Target, the phage gp6-like head-tail connector protein from Clostridium: MELEYIKNYIHVDYNEDDDLIKLFIDVGKKYITDGFSVYNENNLAHRLILLKAVKSLYDNRDSDTNNIYLSIKLQEYLGDLNE

Starting antibody Fv, numbered sequentially along each chain: VH: EVQLVESGGGLVQPGGSLRLSCAASGFTIKNKVMNWVRQAPGKGLEWVGEILSFYSFITTHYAESVKGRFTISRDDSKNSLYLQMNSLKTEDTAVYYCARLVSFDSRSGNSENNEAPWGQGTTVTVSS VL: DIVMTQTPLSLSVTPGQPASISCKSSQSLVGFGGYTWLNWVLQKPGQSPQRLIYEVSNRASGVPDRFSGSGSGTDFTLKISRVEAEDVGVYYCMQLYNGTTFGQGTKLEIK

This is the structural model for those sequences.
Amino acid sequence: MELEYIKNYIHVDYNEDDDLIKLFIDVGKKYITDGFSVYNENNLAHRLILLKAVKSLYDNRDSDTNNIYLSIKLQEYLGDLNE
Amino acid sequence: EVQLVESGGGLVQPGGSLRLSCAASGFTIKNKVMNWVRQAPGKGLEWVGEILSFYSFITTHYAESVKGRFTISRDDSKNSLYLQMNSLKTEDTAVYYCARLVSFDSRSGNSENNEAPWGQGTTVTVSS
Amino acid sequence: DIVMTQTPLSLSVTPGQPASISCKSSQSLVGFGGYTWLNWVLQKPGQSPQRLIYEVSNRASGVPDRFSGSGSGTDFTLKISRVEAEDVGVYYCMQLYNGTTFGQGTKLEIK
Repeated sequence: MELEYIKNYIHVDYNEDDDLIKLFIDVGKKYITDGFSVYNENNLAHRLILLKAVKSLYDNRDSDTNNIYLSIKLQEYLGDLNE
Repeated sequence: EVQLVESGGGLVQPGGSLRLSCAASGFTIKNKVMNWVRQAPGKGLEWVGEILSFYSFITTHYAESVKGRFTISRDDSKNSLYLQMNSLKTEDTAVYYCARLVSFDSRSGNSENNEAPWGQGTTVTVSS
Repeated sequence: DIVMTQTPLSLSVTPGQPASISCKSSQSLVGFGGYTWLNWVLQKPGQSPQRLIYEVSNRASGVPDRFSGSGSGTDFTLKISRVEAEDVGVYYCMQLYNGTTFGQGTKLEIK
């Protein structure tokens, strides 16, 4: 799923948060993989779950859970997305 | 083999400075959370700080006991982590470890991402 | 700061007997996605620490299955079903939710 498509869904029309949104995409794909054993780009349910996860993470990025901090730490948990 | 090797420890007077290095091999530190942990003689483990990075996001966090005096940095081209220690106190006397504390099961089968190595440590002695 | 409290601080065990170590955190370690940021490390005499258990219950590579971790939220337990001589050392629980904090350590000795 392309970054610009996701930005459109979450109503972000600027580039300053691109790396942050990429981080949330990685975390969202982890959600789907844990639930379905794989993220399938051609599965419409997986795509919708990803969009909703990224929107939730983005809308709450400065929450008490510190979504940015914990997402950076979770990128190690998702490590094979950096290969 | 996944390894972390610390260097730069030594004897220094209170108020002095020292820079520790940590060379990683067998995995890359880019986009990984790296940590410094210390252990005073006869004491338990104490976290010093972490450096977190993901693309343009680079941030550091420190234990209160070292905040403002210690700085963690990294050089991805040298696959190395650094700890700059300023205004050293006798209480900073310890063995200093670099470590990768966060770990997971790799979905790609790449075992380097499942490793959580600790170095062998380098000794810092702060004494008059 | 998240405080990690281990009990007991010292444990003397006859070989072949079980051992159990408790770890309590001052707040929940459950983060985004339900991930619980609790690890265990072992420091054997004269050695660097090594990872033992990650995310509550997952054994690190090379860790024997006589080690098991359990718990949720704020209350965690490390168990050794049958202690062996090679298990001597200091066991630390640690939180990774916000920075890192270690418990005081539990020294395991053979009787």

All structures and binding effects here are computed predictions, not measurements.

## Candidate 1

The edit is heavy-chain K32Y, in CDR-H1, where the lysine rests against target E76. Given K32Y, the model expects greatly diminished binding. No reliable pose emerges, so the cause is uncertain, though losing a positive charge beside a glutamate may contribute. The starting design remains the current lead.

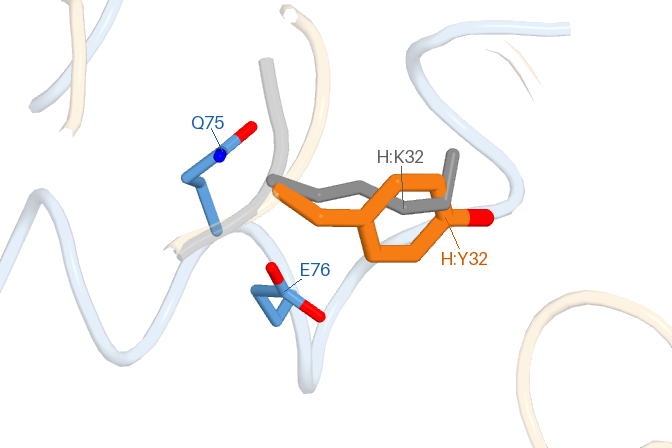
Heavy-chain K32Y overlaid on the earlier pose near target Q75 and E76, with the old side chain gray, the new one orange and target residues blue. In every panel, a dashed line is a polar contact in that particular model; the description keeps to bonds found in a majority of the models.

## Candidate 2

The edits are heavy-chain L52M + Y55N + S108P. In CDR-H2, L52 contacts target Y69, I72 and K73, and Y55 contacts target D19 and K22. S108, in CDR-H3, grazes target D80 and E83. In predicted binding, this candidate is far inferior to the current lead. Its placement is unresolved, and either disturbed CDR-H2 packing or a proline-constrained loop could be responsible.

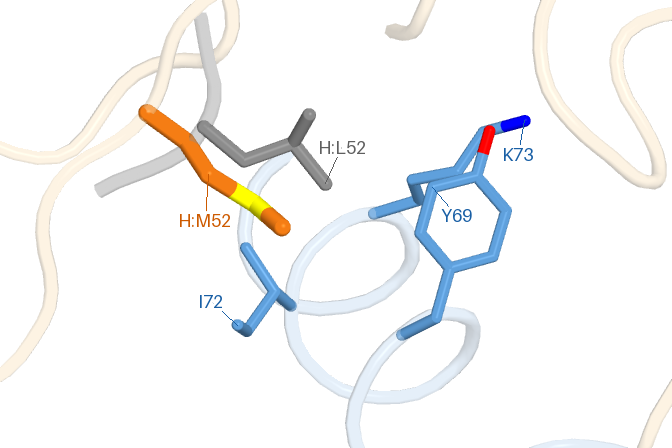
Heavy-chain L52M overlaid on the earlier pose, with target Y69, I72 and K73.

## Candidate 3

Heavy-chain S53A + S56P, in CDR-H2, come with light-chain L96T, in CDR-L3. S53 brushes target I72, S56 hydrogen-bonds to target D19 through backbone and side chain, and L96 has a backbone hydrogen bond with target K73. For this variant, modelled binding deteriorates sharply, leaving no dependable pose. Proline lacks both a hydroxyl and a backbone NH, making S56P a suspect, though it is not isolated.

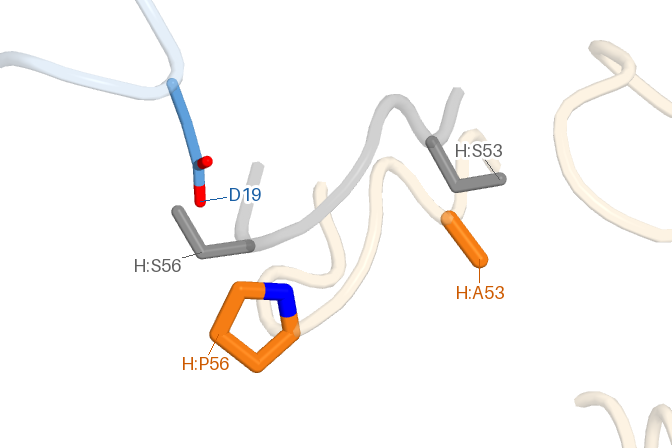
Heavy-chain S53A + S56P overlaid on the earlier pose, with target D19.

## Candidate 4

Heavy-chain K32N comes with light-chain Y35H + G99K. K32 touches target E76. Y35, in CDR-L1, hydrogen-bonds to target D34 and lies against L74 and Y77, while G99, in CDR-L3, has a backbone hydrogen bond with target Y69. The model suggests that these edits leave affinity much lower than before. The new contacts are unclear, but one possibility is that histidine cannot match tyrosine's reach.

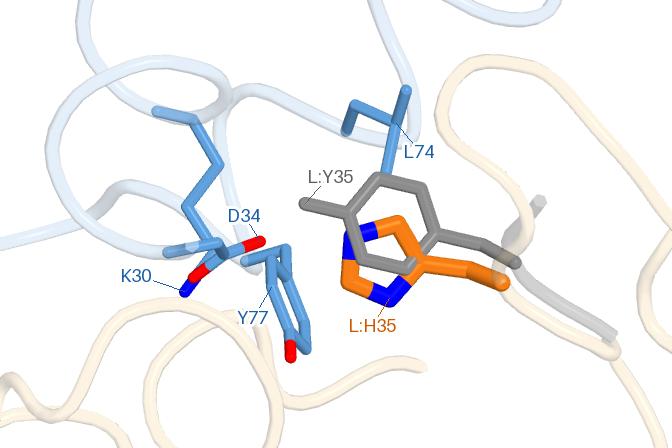
Light-chain Y35H overlaid on the earlier pose, with target D34, L74 and Y77.

## Candidate 5

The edits are heavy-chain N31L + K32Y and light-chain F32I. In CDR-H1, N31 skims target Q75 and E76, and K32 meets E76. In CDR-L1, F32 covers target V27 and L57. The set is predicted to render the binder far less potent at binding than the current lead. There is no trustworthy pose, but K32Y fares similarly alone and could account for the drop.

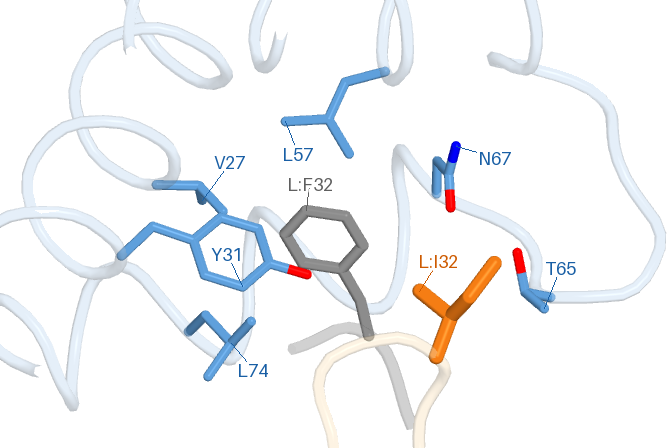
Light-chain F32I overlaid on the earlier pose, with target V27, Y31 and L57.

## Candidate 6

Heavy-chain V33T replaces a CDR-H1 valine that sits against target K73 and E76 and has a backbone hydrogen bond with E76. The modelled interface after V33T is plausibly as stable as before. Threonine keeps the backbone bond and adds a side-chain bond to target E76. The valine's packing disappears, however, as do heavy-chain K32's contact with target E76 and heavy-chain L52's with target K73. Gain and loss may cancel, and the edit is not kept.

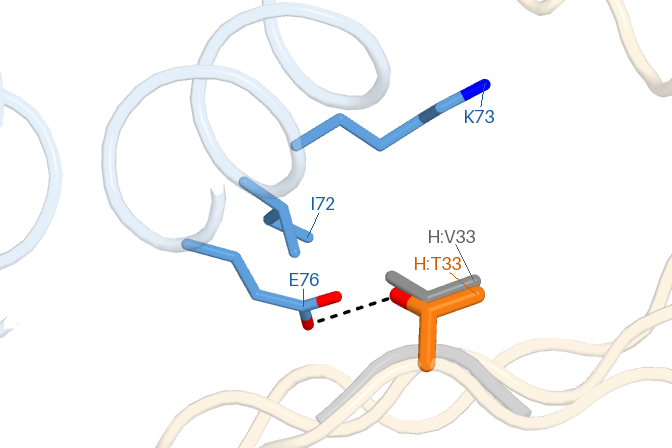
Heavy-chain V33T with target I72, K73 and E76.

## Candidate 7

The edits are heavy-chain V33R + F57R + S108N. V33 contacts target K73 and E76, F57 in CDR-H2 leans on target D19 and L20, and S108 only just reaches target D80 and E83. Given these edits, the model expects severely diminished binding and settles on no pose. An arginine in valine's small space might crowd and repel target K73, though the three effects cannot be separated.

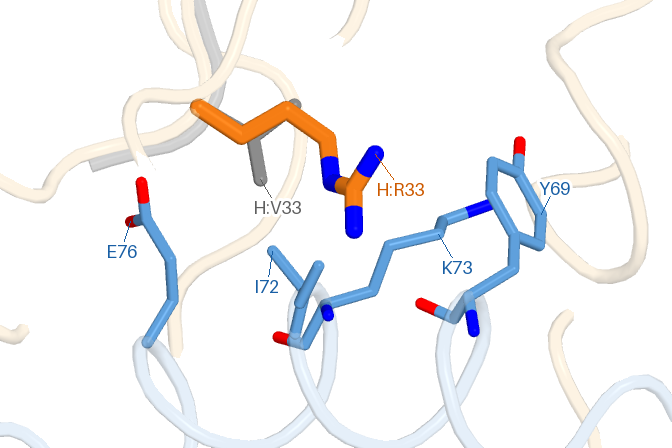
Heavy-chain V33R overlaid on the earlier pose, with target Y69, I72, K73 and E76.

## Candidate 8

Heavy-chain S56E + E115K come with light-chain F32L. S56 hydrogen-bonds to target D19, E115 in CDR-H3 has no consistent target partner, and F32 contacts target V27 and L57. In computed binding, the combination is far inferior to the current lead, still the starting design. The bound arrangement is uncertain, but a glutamate beside target D19 could turn hydrogen bonding into repulsion.

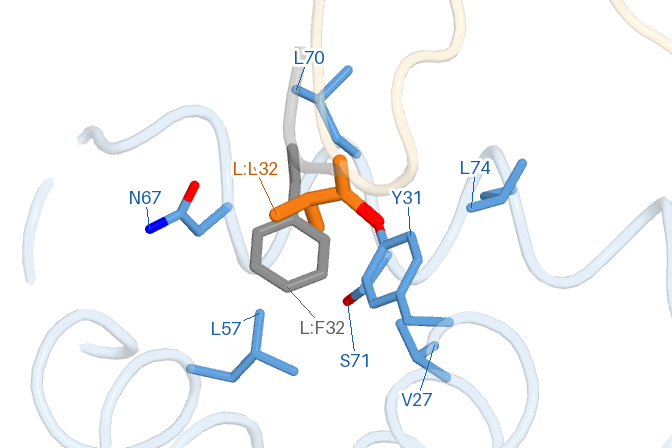
Light-chain F32L with target V27, L57, L70 and S71.

## Candidate 9

Light-chain G33F replaces a CDR-L1 glycine that only grazes target Y31. For the G33F variant, predicted binding improves greatly. The new ring nestles against target Y31, A53, L57 and L74, and heavy-chain F57 gains contact with target I68. Phenylalanine probably buries a hydrophobic patch that glycine, with no side chain, leaves uncovered. This candidate becomes the current lead.

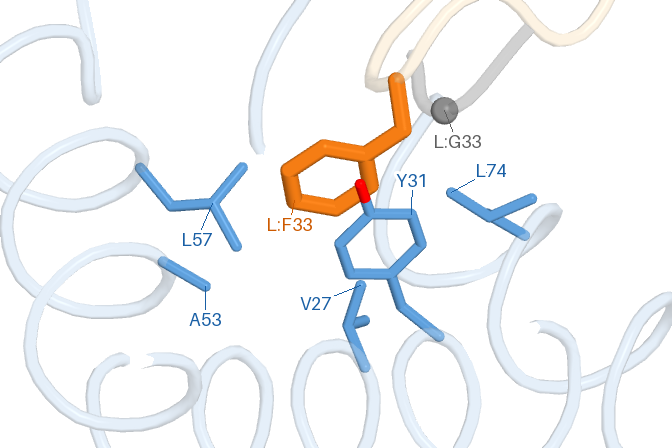
Light-chain G33F with target Y31, A53, L57 and L74.

## Candidate 10

Light-chain F32L now comes alone. In the current lead, F32 contacts target L57, N67 and L70. The model suggests that F32L leaves affinity about where it was. Leucine keeps target L57 and L70 and trades N67 for S71, while heavy-chain Y55 loses target D19 and light-chain W37 loses target L70. With light-chain F33 next door, a nonaromatic hydrophobe seems sufficient here. The current lead stands.

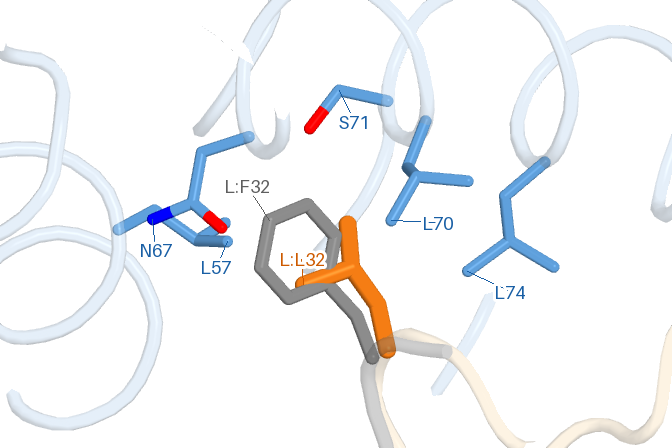
Light-chain F32L with target L57, N67, L70 and S71.

## Candidate 11

Heavy-chain F54Y + S103A come with light-chain F32L. F54, in CDR-H2, contacts target L23, D26, I72 and Q75. S103, in CDR-H3, brushes target E76 and D80, and F32 meets target L57, N67 and L70. The set is predicted to render the binder more potent at binding than the current lead.

Heavy-chain Y54 keeps the ring's contacts and adds a hydrogen bond to target D26. Heavy-chain A103 grazes target Y77, and light-chain L32 again swaps target N67 for S71. Elsewhere, light-chain Y35 gains packing against target D34, light-chain F33 loses target L57, and heavy-chain Y55 loses target D19 and K22. The new hydroxyl-to-carboxylate bond is a plausible contributor, since F32L alone appears neutral, but F54Y is not separated from S103A. All three edits enter the current lead.

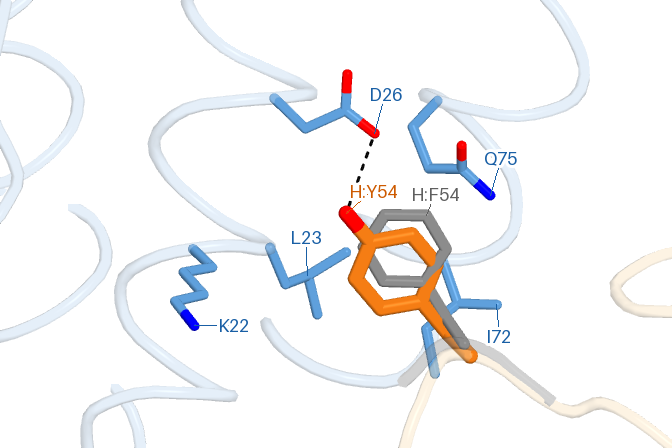
Heavy-chain F54Y with target L23, D26, I72 and Q75.

## Candidate 12

Heavy-chain I58P comes with light-chain Y35R + L96T. I58, in CDR-H2, makes no lasting target contact. Y35 lies among target Y31, D34, L74, Y77 and L78, hydrogen-bonding to D34, and L96 has its backbone bond with target K73. The modelled interface after these edits is much less stable, with no clear pose. Arginine may suit the tyrosine's largely hydrophobic surroundings poorly, or the other edits may distort their loops. None is kept.

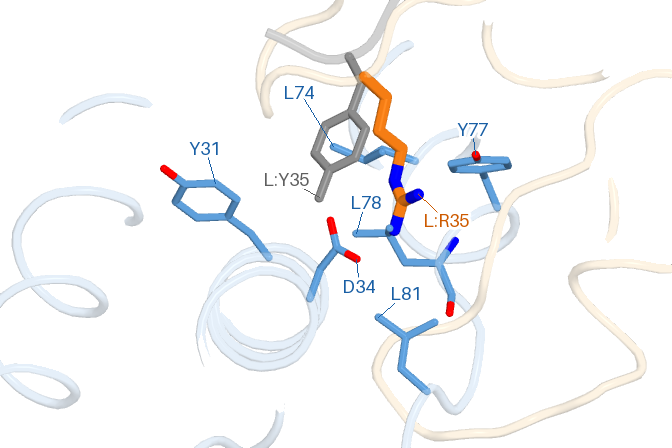
Light-chain Y35R overlaid on the earlier pose, with target Y31, D34, L74, Y77 and L78.

## Candidate 13

Heavy-chain F57T replaces the ring resting on target D19 and L20. Given F57T, the model expects diminished binding. Threonine holds no steady contact. Heavy-chain Y54 picks up target D19 and I68 but loses Q75 and its hydrogen bond to D26. Heavy-chain Y55 regains target D19, while heavy-chain R107 loses its salt bridge to target D34. The phenylalanine may both supply packing and keep neighboring residues in position, and it is retained.

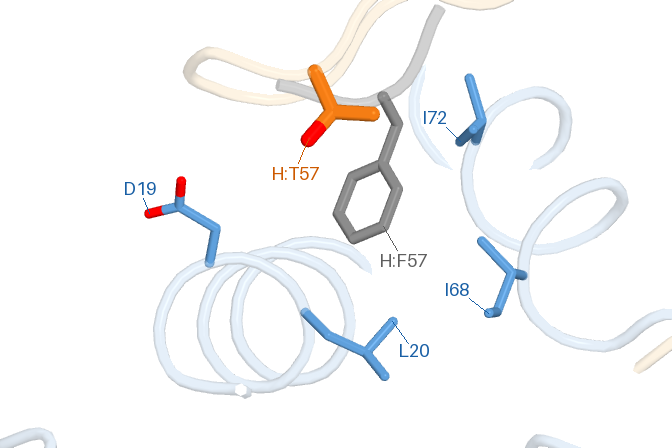
Heavy-chain F57T with target D19, L20, I68 and I72.

## Candidate 14

Heavy-chain S53E changes a serine in marginal contact with target I72. In predicted binding, S53E puts the binder on par with the current lead. The glutamate finds no regular partner, although heavy-chain F57 gains target I72. The charge is probably tolerated because it stays clear of the target. The edit is not carried forward.

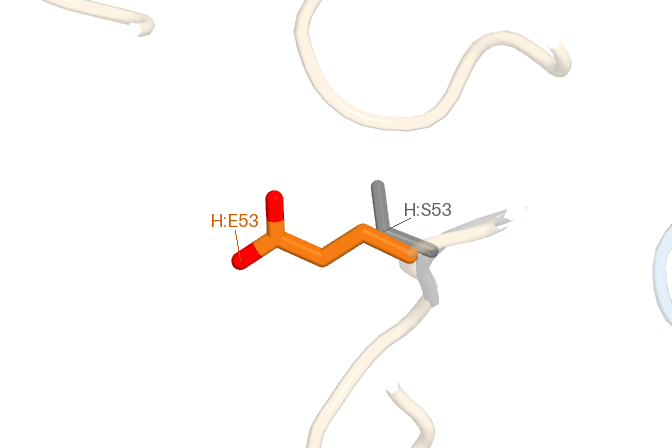
Heavy-chain S53E, with no target residue near enough to draw.

## Candidate 15

Light-chain G99F changes the glycine that has a backbone hydrogen bond with target Y69. For the G99F variant, computed binding persists essentially unchanged. The bond survives, the ring lies against target Y69, and heavy-chain F57 gains target L23 and I72. The contacts do not explain why this extra packing brings no benefit. The current lead stands.

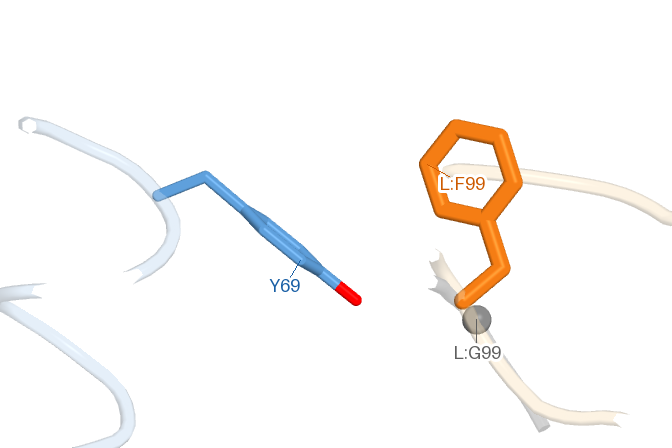
Light-chain G99F with target Y69.

## Candidate 16

Heavy-chain F57K puts lysine in place of the ring that contacts target D19 and L20. The model suggests that F57K leaves affinity lower than before. Lysine forms a salt bridge with target D19 but gives up L20. Heavy-chain Y54 gains target D19, L20 and I68 while again losing Q75 and the D26 hydrogen bond, and light-chain Y35 loses target Y77. As with threonine, removing the ring seems to rearrange nearby packing, and the charge pair apparently cannot compensate. The edit is dropped.

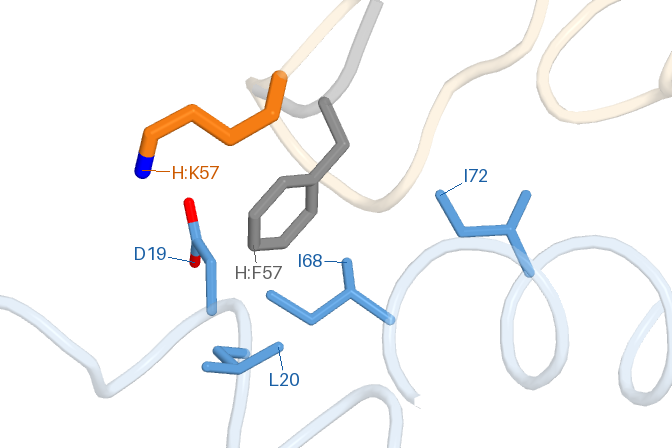
Heavy-chain F57K with target D19, L20, I68 and I72.

## Overall design

Candidate 11 ranks best, carrying heavy-chain F54Y + S103A and light-chain F32L + G33F. Its predicted binding is far better than the starting design's, and its interface is modelled with moderate confidence.

Its sequence: VH: EVQLVESGGGLVQPGGSLRLSCAASGFTIKNKVMNWVRQAPGKGLEWVGEILSYYSFITTHYAESVKGRFTISRDDSKNSLYLQMNSLKTEDTAVYYCARLVAFDSRSGNSENNEAPWGQGTTVTVSS VL: DIVMTQTPLSLSVTPGQPASISCKSSQSLVGLFGYTWLNWVLQKPGQSPQRLIYEVSNRASGVPDRFSGSGSGTDFTLKISRVEAEDVGVYYCMQLYNGTTFGQGTKLEIK

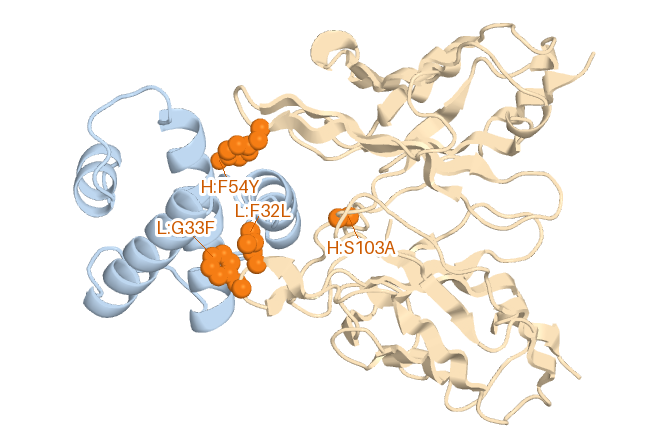
The whole final complex, with the target pale blue, the binder pale orange and side chains that differ from the start as orange spheres.

## What the predictions favor

The predictions favor hydrophobic coverage of the target's helices, with polar partners for its acidic residues. The clearest preference is phenylalanine over glycine at light-chain 33, against target Y31, A53 and L74. Beside that ring, light-chain 32 accepts leucine or phenylalanine. Heavy-chain 57 favors phenylalanine against target D19 and L20. Tyrosine at heavy-chain 54 offers packing plus a hydrogen bond to target D26, though its support comes from a combined edit.

The best model also keeps light-chain Y35 and W37 and heavy-chain L52, V102 and F104 along the target stretch from Y69 to L81. Heavy-chain S56 and E50 hydrogen-bond to target D19 and Y69, respectively, and heavy-chain R100 and R107 pair with target E76 and D34. A small side chain, valine or threonine, suits heavy-chain 33.

The predictions argue against tyrosine at heavy-chain 32 and against threonine or lysine at heavy-chain 57. Replacing heavy-chain S56 or light-chain Y35, or putting proline into the heavy-chain loops, also looks risky, though only combined edits support this. An added contact does not by itself mean better predicted binding, especially when it displaces existing packing.